The binding site on this target, a phosphopantetheine attachment site protein from an unclassified Clostridium, is a largely helical surface where exposed aromatic and aliphatic side chains lie among charged ones, most of them acidic. A binder has to cover the greasy groups without stripping water from charges that it cannot pair. Here the binder is a nanobody (VHH) of 114 residues. All structures and outcomes below come from a predictive model, not from measurement, and real binding may differ.

Target sequence: MEPLRLLQEILSEYTDAAVTPSASLIEDLGLDSFLIVYFLTQAEERLGFQIDESEFETIVTIGDVLELAEKAKQS

Starting nanobody: QVQLQESGGGLVQAGGSLRLSCAASGSDEPIKFWGWYRQAPGKQREFVAISTGRFSIYAGSVKGRFTISRDNAKNTVYLQMNSLEPEDTAVYYCNVIDDKEQYWGQGTQVTVSA

Co-folded model of the target and the binder:
Amino acid sequence: MEPLRLLQEILSEYTDAAVTPSASLIEDLGLDSFLIVYFLTQAEERLGFQIDESEFETIVTIGDVLELAEKAKQS
Amino acid sequence: QVQLQESGGGLVQAGGSLRLSCAASGSDEPIKFWGWYRQAPGKQREFVAISTGRFSIYAGSVKGRFTISRDNAKNTVYLQMNSLEPEDTAVYYCNVIDDKEQYWGQGTQVTVSA
Repeated sequence: MEPLRLLQEILSEYTDAAVTPSASLIEDLGLDSFLIVYFLTQAEERLGFQIDESEFETIVTIGDVLELAEKAKQS
Repeated sequence: QVQLQESGGGLVQAGGSLRLSCAASGSDEPIKFWGWYRQAPGKQREFVAISTGRFSIYAGSVKGRFTISRDNAKNTVYLQMNSLEPEDTAVYYCNVIDDKEQYWGQGTQVTVSA
């Protein structure tokens, strides 16, 4: 399954907004901090990578998550 | 369904400490994600702390003063609050996600006097 589609599936129960690479987790998707952490841990599991604690603060958009997942595949 | 019961709130002077507890019941599996939020009168509910099992995340306003911890055997999360300030006065809520659903406790009042 395409990575973006997996993220859309995870978020389908928590937002009615369009889940696109440019969408901001807070401003566009309306997620609070707890849901963001939950979403990111689900993304780790579904996409098979791990987000370091320091990387959590760099994540603003769906595209940021996709970039981190892509980097993990290259290592 | 999951039920959450907070305790440990009260009145404390600035500079003091409190330890909040939240016990969960009714879950089929161990709860993995625990959170604390707070709401002061006339303000929006504010994130305080999250425990993921791998690490803990804190709001900037409480980092270094508050510590979230858990006791999985008791299905309980704690919030140790040190160096309390009047701005910490709020109703503190624990919350969890179990099977994609969020559950909230009833809240416990913390009042910090100058």

Residues are numbered sequentially along each chain, not by an antibody scheme. In the starting model, binder Phe33, Tyr37, Ile50, Asn95, Ile97 and Gln102 gather around target Phe34. In CDR2, binder Arg54 forms a salt bridge with target Glu44, while in CDR3 binder Lys100 lies near the like charge of target Arg46. Each round makes its replacements in the best design so far.

## Round 1

W34M + I57M + Q102R is favored by the calculation, and all three replacements are carried forward. In CDR3, Gln102 rests on target Phe34, whereas Arg102 forms a salt bridge with target Asp32 and lies against Leu35. In CDR2, the longer Met57 keeps the contact of Ile57 with target Val37 and also reaches Phe56. Binder position 34 only grazes the target either way. The new ion pair and packing plausibly outweigh the hydrogen bonds to the target backbone that binder Tyr37 and Arg54 lose.

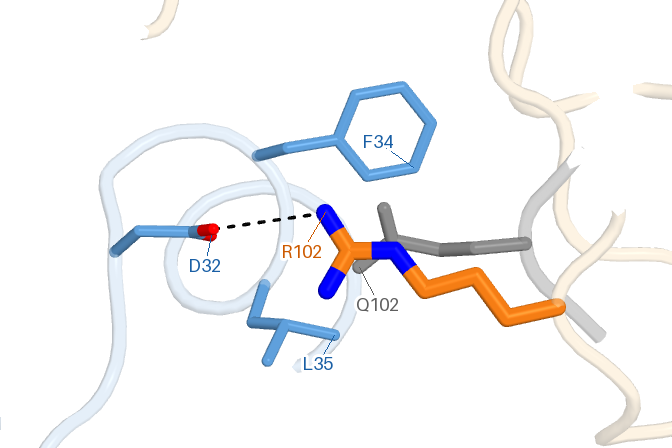
Q102R beside target Asp32, Phe34 and Leu35, with the old side chain in gray, the new one in orange and target residues in blue. Each close-up shows one of several predicted models, with close polar atoms joined by dashes; the text follows the consensus of the predictions, so the two can differ.

## Round 2

F33R + T52K + S56I is strongly disfavored by the calculation. Phe33 in CDR1 normally lies across target Phe34, Tyr38 and Thr41, while Thr52 and Ser56 in CDR2 hardly reach the target. The variant cannot be placed reliably, so its contacts are unknown. Putting two cations beside an uncharged patch, one in place of an aromatic ring, is a likely cause.

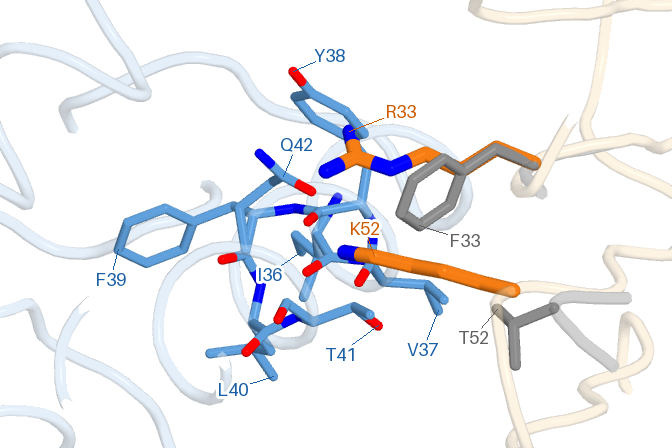
F33R + T52K overlaid on the earlier pose, near target Val37, Tyr38 and Thr41.

## Round 3

K100L + R102Y is expected to reduce affinity sharply. The model finds no dependable binding arrangement. Tyrosine cannot reproduce the salt bridge from binder Arg102 to target Asp32, which may contribute. Binder Lys100 bonds to target Tyr14 through its backbone, which leucine could in principle also do.

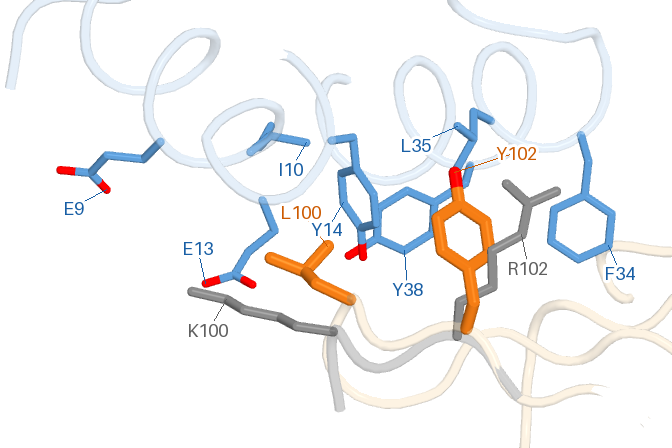
K100L + R102Y superimposed on the earlier pose, with target Tyr14, Phe34 and Leu35.

## Round 4

The calculation disfavors F33N + R54Y. The small, polar Asn33 still touches target Phe34 but gives up Tyr38 and Thr41, which the phenyl ring covers. Binder Tyr54 merely brushes target Glu44, where arginine makes a salt bridge. Either the lost packing or the lost charge pair could account for the result.

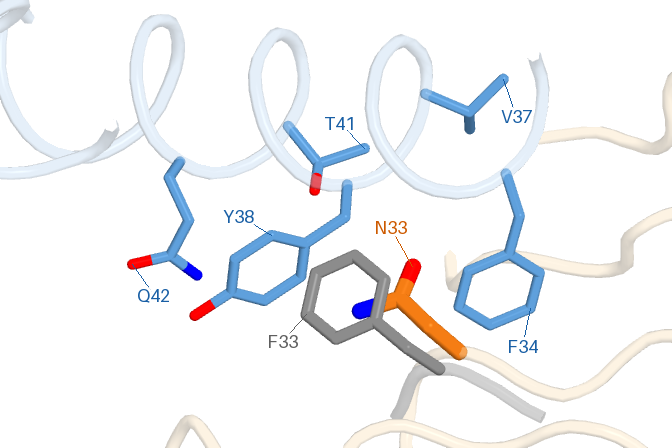
F33N facing target Phe34, Tyr38 and Thr41.

## Round 5

With I50N + R54L, a large drop in affinity is expected. Ile50 in CDR2 normally sits against target Phe34 and Val37, a nonpolar setting ill suited to an amide, and leucine at binder position 54 cannot pair with target Glu44. These reasons are inferred from the old contacts, as the variant has no trustworthy placement.

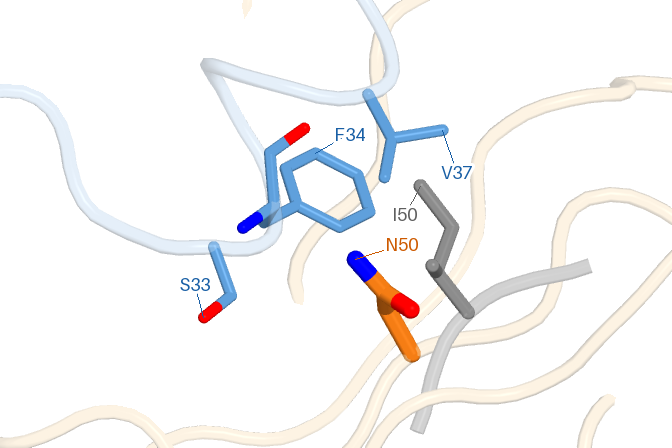
I50N next to target Ser33, Phe34 and Val37.

## Round 6

F33M + G35R + I50G is heavily disfavored by the calculation. No convincing complex emerges. The binder loses both the ring of Phe33 and the side chain of Ile50, two supports for target Phe34. A bulky arginine also arrives where binder Gly35 just skims that residue, so lost packing and crowding are both possible.

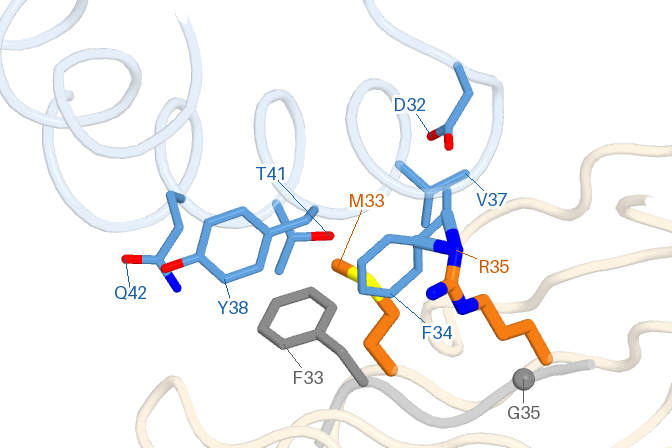
F33M + G35R with target Asp32, Phe34 and Tyr38.

## Round 7

F55Y + I97Q is expected to reduce affinity greatly. Beforehand, binder Phe55 contacts target Val37, Glu53 and Phe56, and Ile97 in CDR3 contacts target Phe34 and Tyr38. Both replacements add polar groups at packing sites, where shedding water may be costly. The new pose is too uncertain to show which matters more.

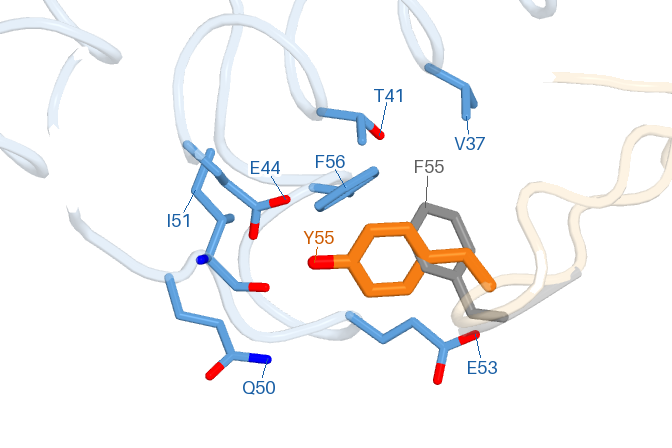
F55Y laid over the earlier pose, near target Val37, Glu53 and Phe56.

## Round 8

F55L + K100E is expected to enhance affinity, and both replacements are kept. Binder Leu55 meets the same target residues as the phenylalanine: Val37, Glu53 and Phe56. Binder Glu100 preserves the backbone hydrogen bond to target Tyr14 and adds a salt bridge to Arg46. Matching this positive spot on an acidic target is the likeliest benefit, although the two replacements are not tested separately. Elsewhere, binder Glu101 no longer sits near the like charge of target Glu13, and binder Arg102 loses its salt bridge to target Asp32.

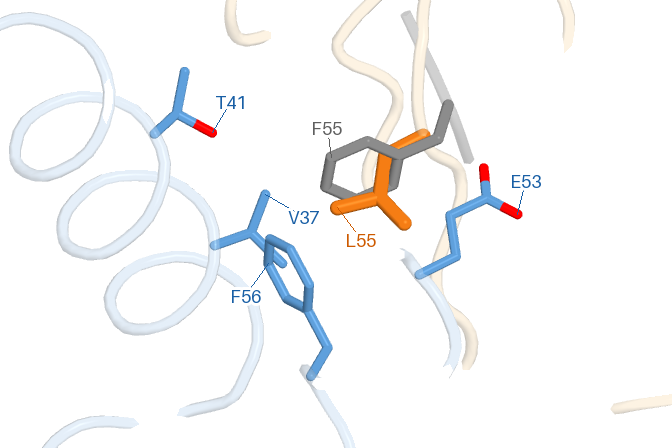
F55L among target Val37, Thr41, Glu53 and Phe56.

## Round 9

P30I + G53I + E101R leaves predicted affinity about the same and is not adopted. These positions, one in each CDR, make no lasting contact with the target before or after, which probably explains why such large chemical changes are tolerated.

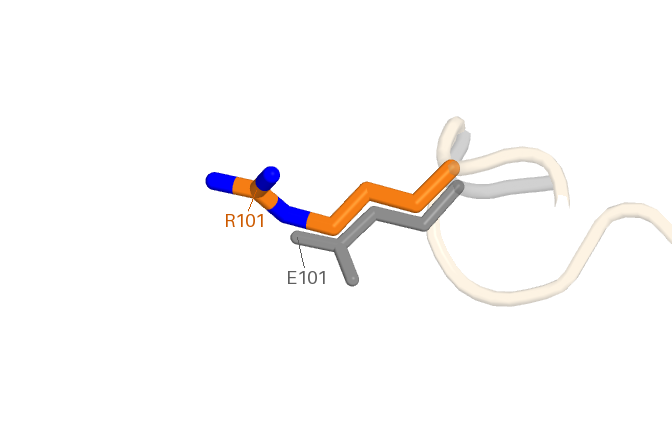
E101R, with no target residue close enough to draw.

## Round 10

The calculation is essentially indifferent to S56T + D98E, so the best design so far stands. Neither position engages the target steadily with either side chain. Nearby, binder Phe47 gains contact with target Asp32 while binder Leu55 slips off target Val37, with no evident net effect.

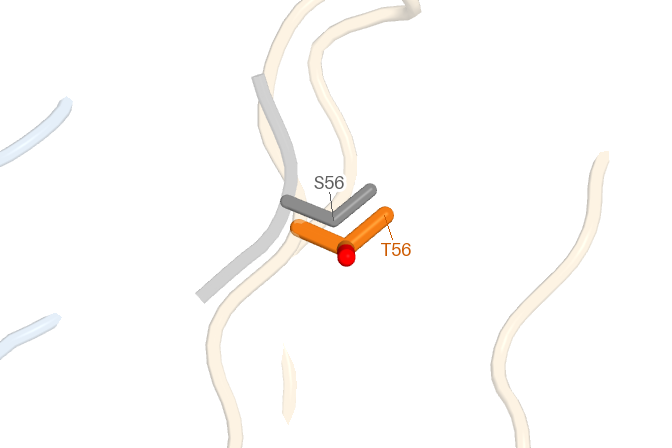
S56T, with no target residue within drawing range.

## Round 11

K32N + M57L + R102I is strongly disfavored by the calculation. In CDR1, Lys32 has a salt bridge to target Glu45, and Asn32 offers nothing in its place. Binder Ile102 keeps the contact with target Leu35 but removes another positive charge. Binder Leu57 extends its contacts from target Val37 to Glu53 and Phe56, and binder Lys63 gains a salt bridge to target Glu57, though binder Tyr37 and Leu55 lose some packing. Added contacts thus guarantee nothing, and losing two cations against an acidic target may matter more.

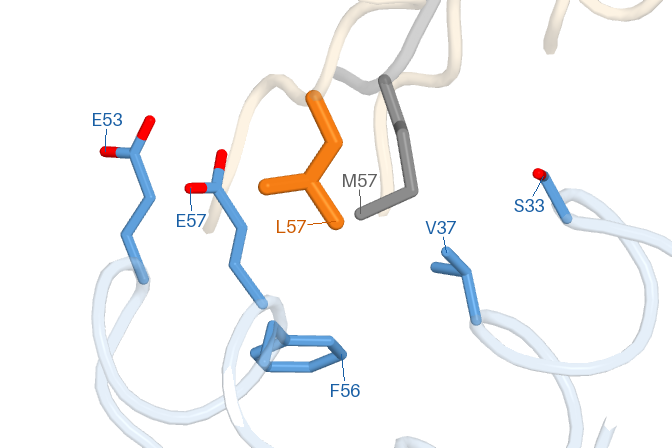
M57L beside target Val37, Glu53 and Phe56.

## Round 12

A steep loss of affinity is expected from F33R + I50L + I97H. All three original side chains press on target Phe34, and the model cannot settle on a pose without them. Arginine and histidine bring polarity to this nonpolar cluster, and even leucine changes its shape, but their separate effects are unknown.

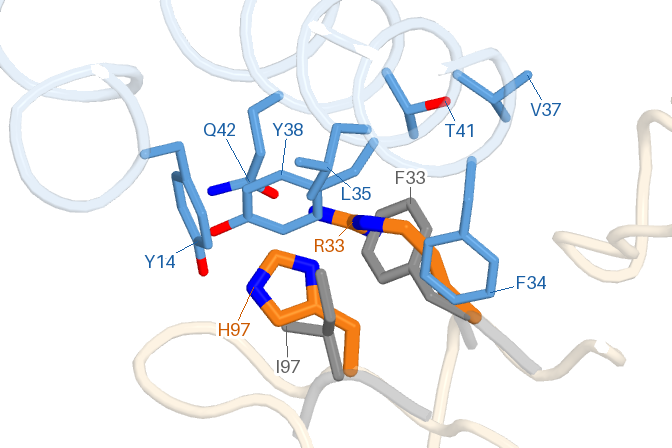
F33R + I97H placed on the earlier pose, around target Phe34, Tyr38 and Thr41.

## Round 13

The calculation disfavors T52I + E100W + R102Y by a wide margin. Tryptophan removes the binder carboxylate that pairs with target Arg46, and tyrosine replaces the arginine lying on target Leu35. Binder Thr52 has only a glancing contact with target Val37 to lose. No reliable complex is predicted, perhaps because CDR3 trades flexible, charged side chains for bulky rings.

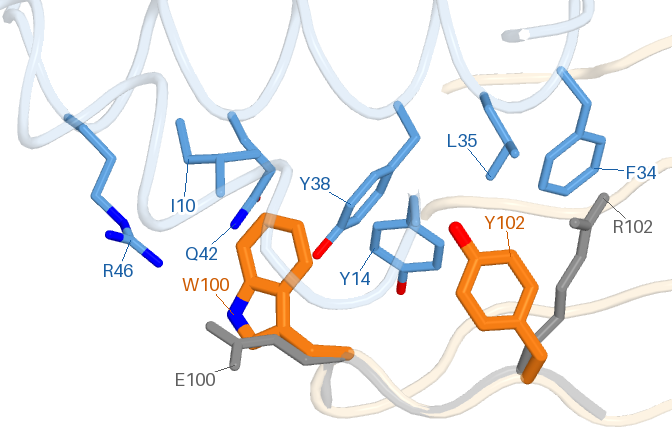
E100W + R102Y overlaid on the earlier pose, with target Tyr14, Leu35 and Arg46.

## Round 14

D98E + E101R is expected to leave affinity roughly unchanged and is not carried forward. Binder position 98 still has no stable partner, and binder Arg101 only grazes target Tyr14. Charge seems to count for little at position 101, even though it adjoins a salt-bridging residue.

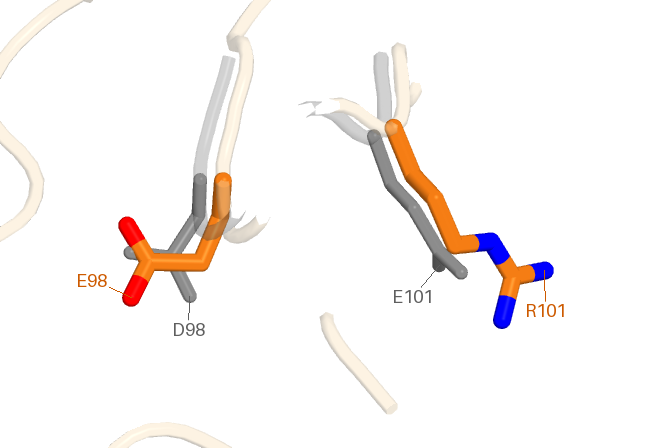
D98E + E101R, with no target residue near enough to show.

## Round 15

S56T + N95S + E101R is favored by the calculation and becomes the best design so far. In CDR3, Asn95 presses on target Phe34, whereas the smaller Ser95 scarcely meets it. Binder Arg102 now reaches target Phe34, and binder Ile97 gains target Tyr14. Binder Thr56 and Arg101 make little or no contact, and both appear in earlier neutral rounds. That points to N95S, which may leave room for its neighbors to settle against the target.

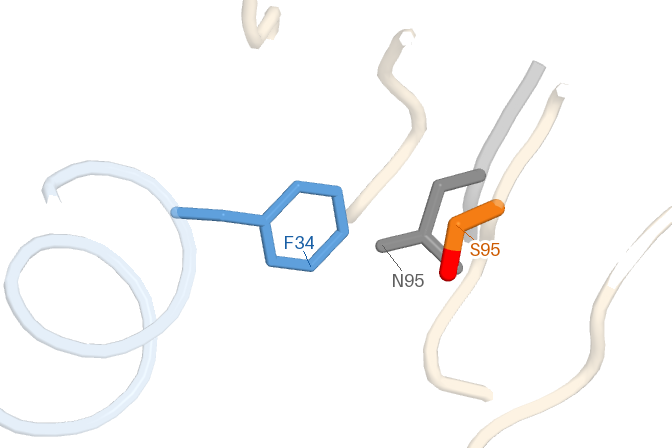
N95S next to target Phe34.

## Round 16

R54G + S95R is expected to reduce affinity substantially. Binder Arg95 forms a salt bridge with target Asp32 and lies on Phe34, but binder Arg102 loses its own contact with that ring. Gly54 leaves target Glu44 without its binder partner. The new ion pair apparently cannot make up for the lost one, for added bulk at position 95, or for both.

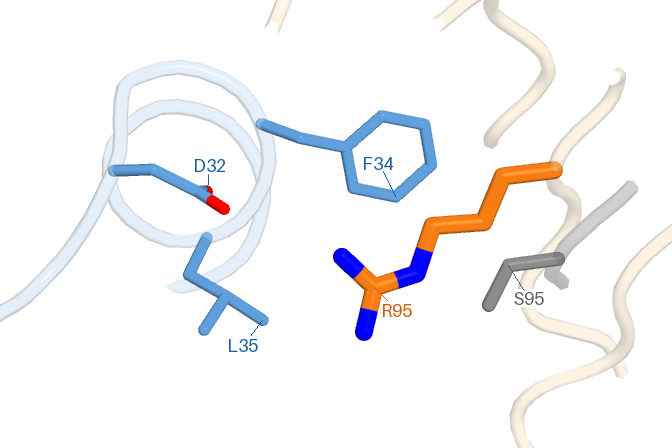
S95R with target Asp32, Phe34 and Leu35.

## Round 17

The calculation strongly disfavors F33N + I50S. Binder Asn33 retains only target Tyr38, and binder Ser50 keeps target Phe34 but loses Val37. Binder Thr52 picks up target Val37, and binder Arg54 bonds to the backbone of target Ile51. These gains seem a poor exchange for the coverage given by two large hydrophobic side chains.

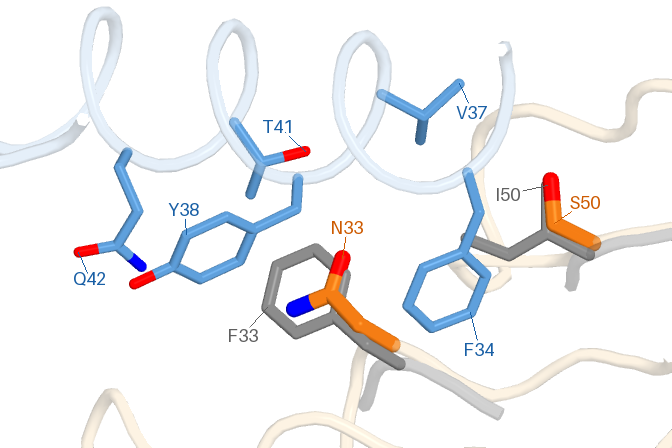
F33N + I50S opposite target Phe34, Val37 and Tyr38.

## Round 18

Lower affinity is expected for G53I + S95N + D98E. Binder positions 53 and 98 make no steady contact, and the same replacements there are tolerated in earlier rounds. Restoring Asn95 brings back its contact with target Phe34, while that of binder Arg102 disappears. This supports the inference that serine suits position 95 better.

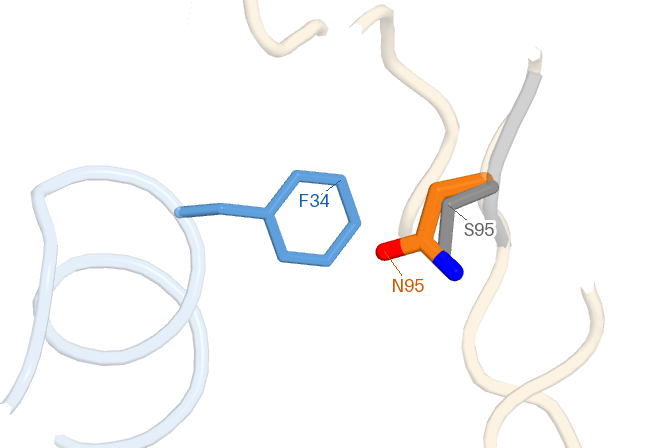
S95N beside target Phe34.

## Round 19

M57F + S95N is disfavored by the calculation. Binder Phe57 keeps target Val37 and adds Phe56. With Asn95 back against target Phe34, however, binder Arg102 loses that ring and binder Ile97 loses target Tyr14. The pattern again implicates asparagine, although a cost from Phe57 cannot be excluded.

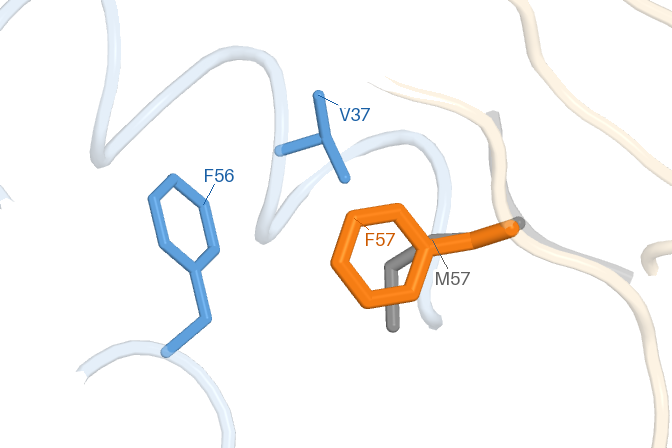
M57F near target Val37 and Phe56.

## The resulting design

The best design overall comes from round 15 and carries W34M + F55L + S56T + I57M + N95S + K100E + E101R + Q102R. The calculation favors it strongly over the start, with moderate confidence in the modelled interface.

Final nanobody: QVQLQESGGGLVQAGGSLRLSCAASGSDEPIKFMGWYRQAPGKQREFVAISTGRLTMYAGSVKGRFTISRDNAKNTVYLQMNSLEPEDTAVYYCSVIDDERRYWGQGTQVTVSA

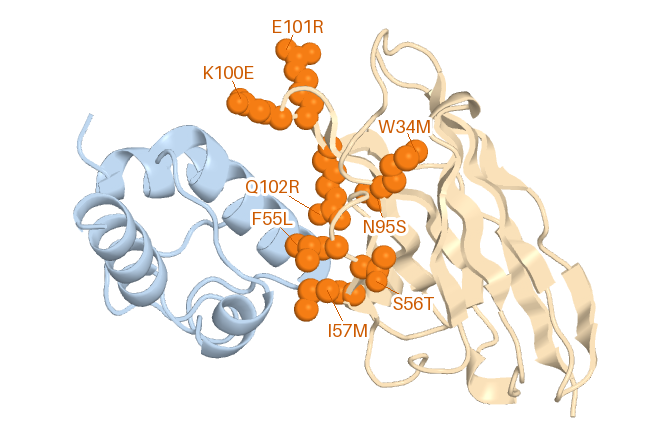
The final complex, with the target in pale blue, the binder in pale orange and side chains that differ from the start as orange spheres.

## What the target wants

The predictions favor a hydrophobic center over target Phe34, Val37 and Tyr38. Binder Phe33, Ile50 and Ile97 supply it, supported by the framework residues Tyr37 and Phe47. Nonpolar Leu55 and Met57 extend the binder's coverage over target Phe56 and Val37. At binder position 95, a small serine appears preferable to asparagine or arginine.

Around this center, the predictions favor locally matched charges: binder Arg54 for target Glu44, and binder Glu100 for target Arg46. They also favor keeping binder Arg102, whose long side chain finally rests on target Tyr14, Phe34 and Leu35.

The changes to avoid, judging from combined replacements, are polar, charged or much smaller residues at binder positions 33, 50 and 97, and removal of the charges at 54, 100, 102 and possibly 32. The replacements tried at positions 30, 53, 98 and 101 appear to do little for predicted affinity.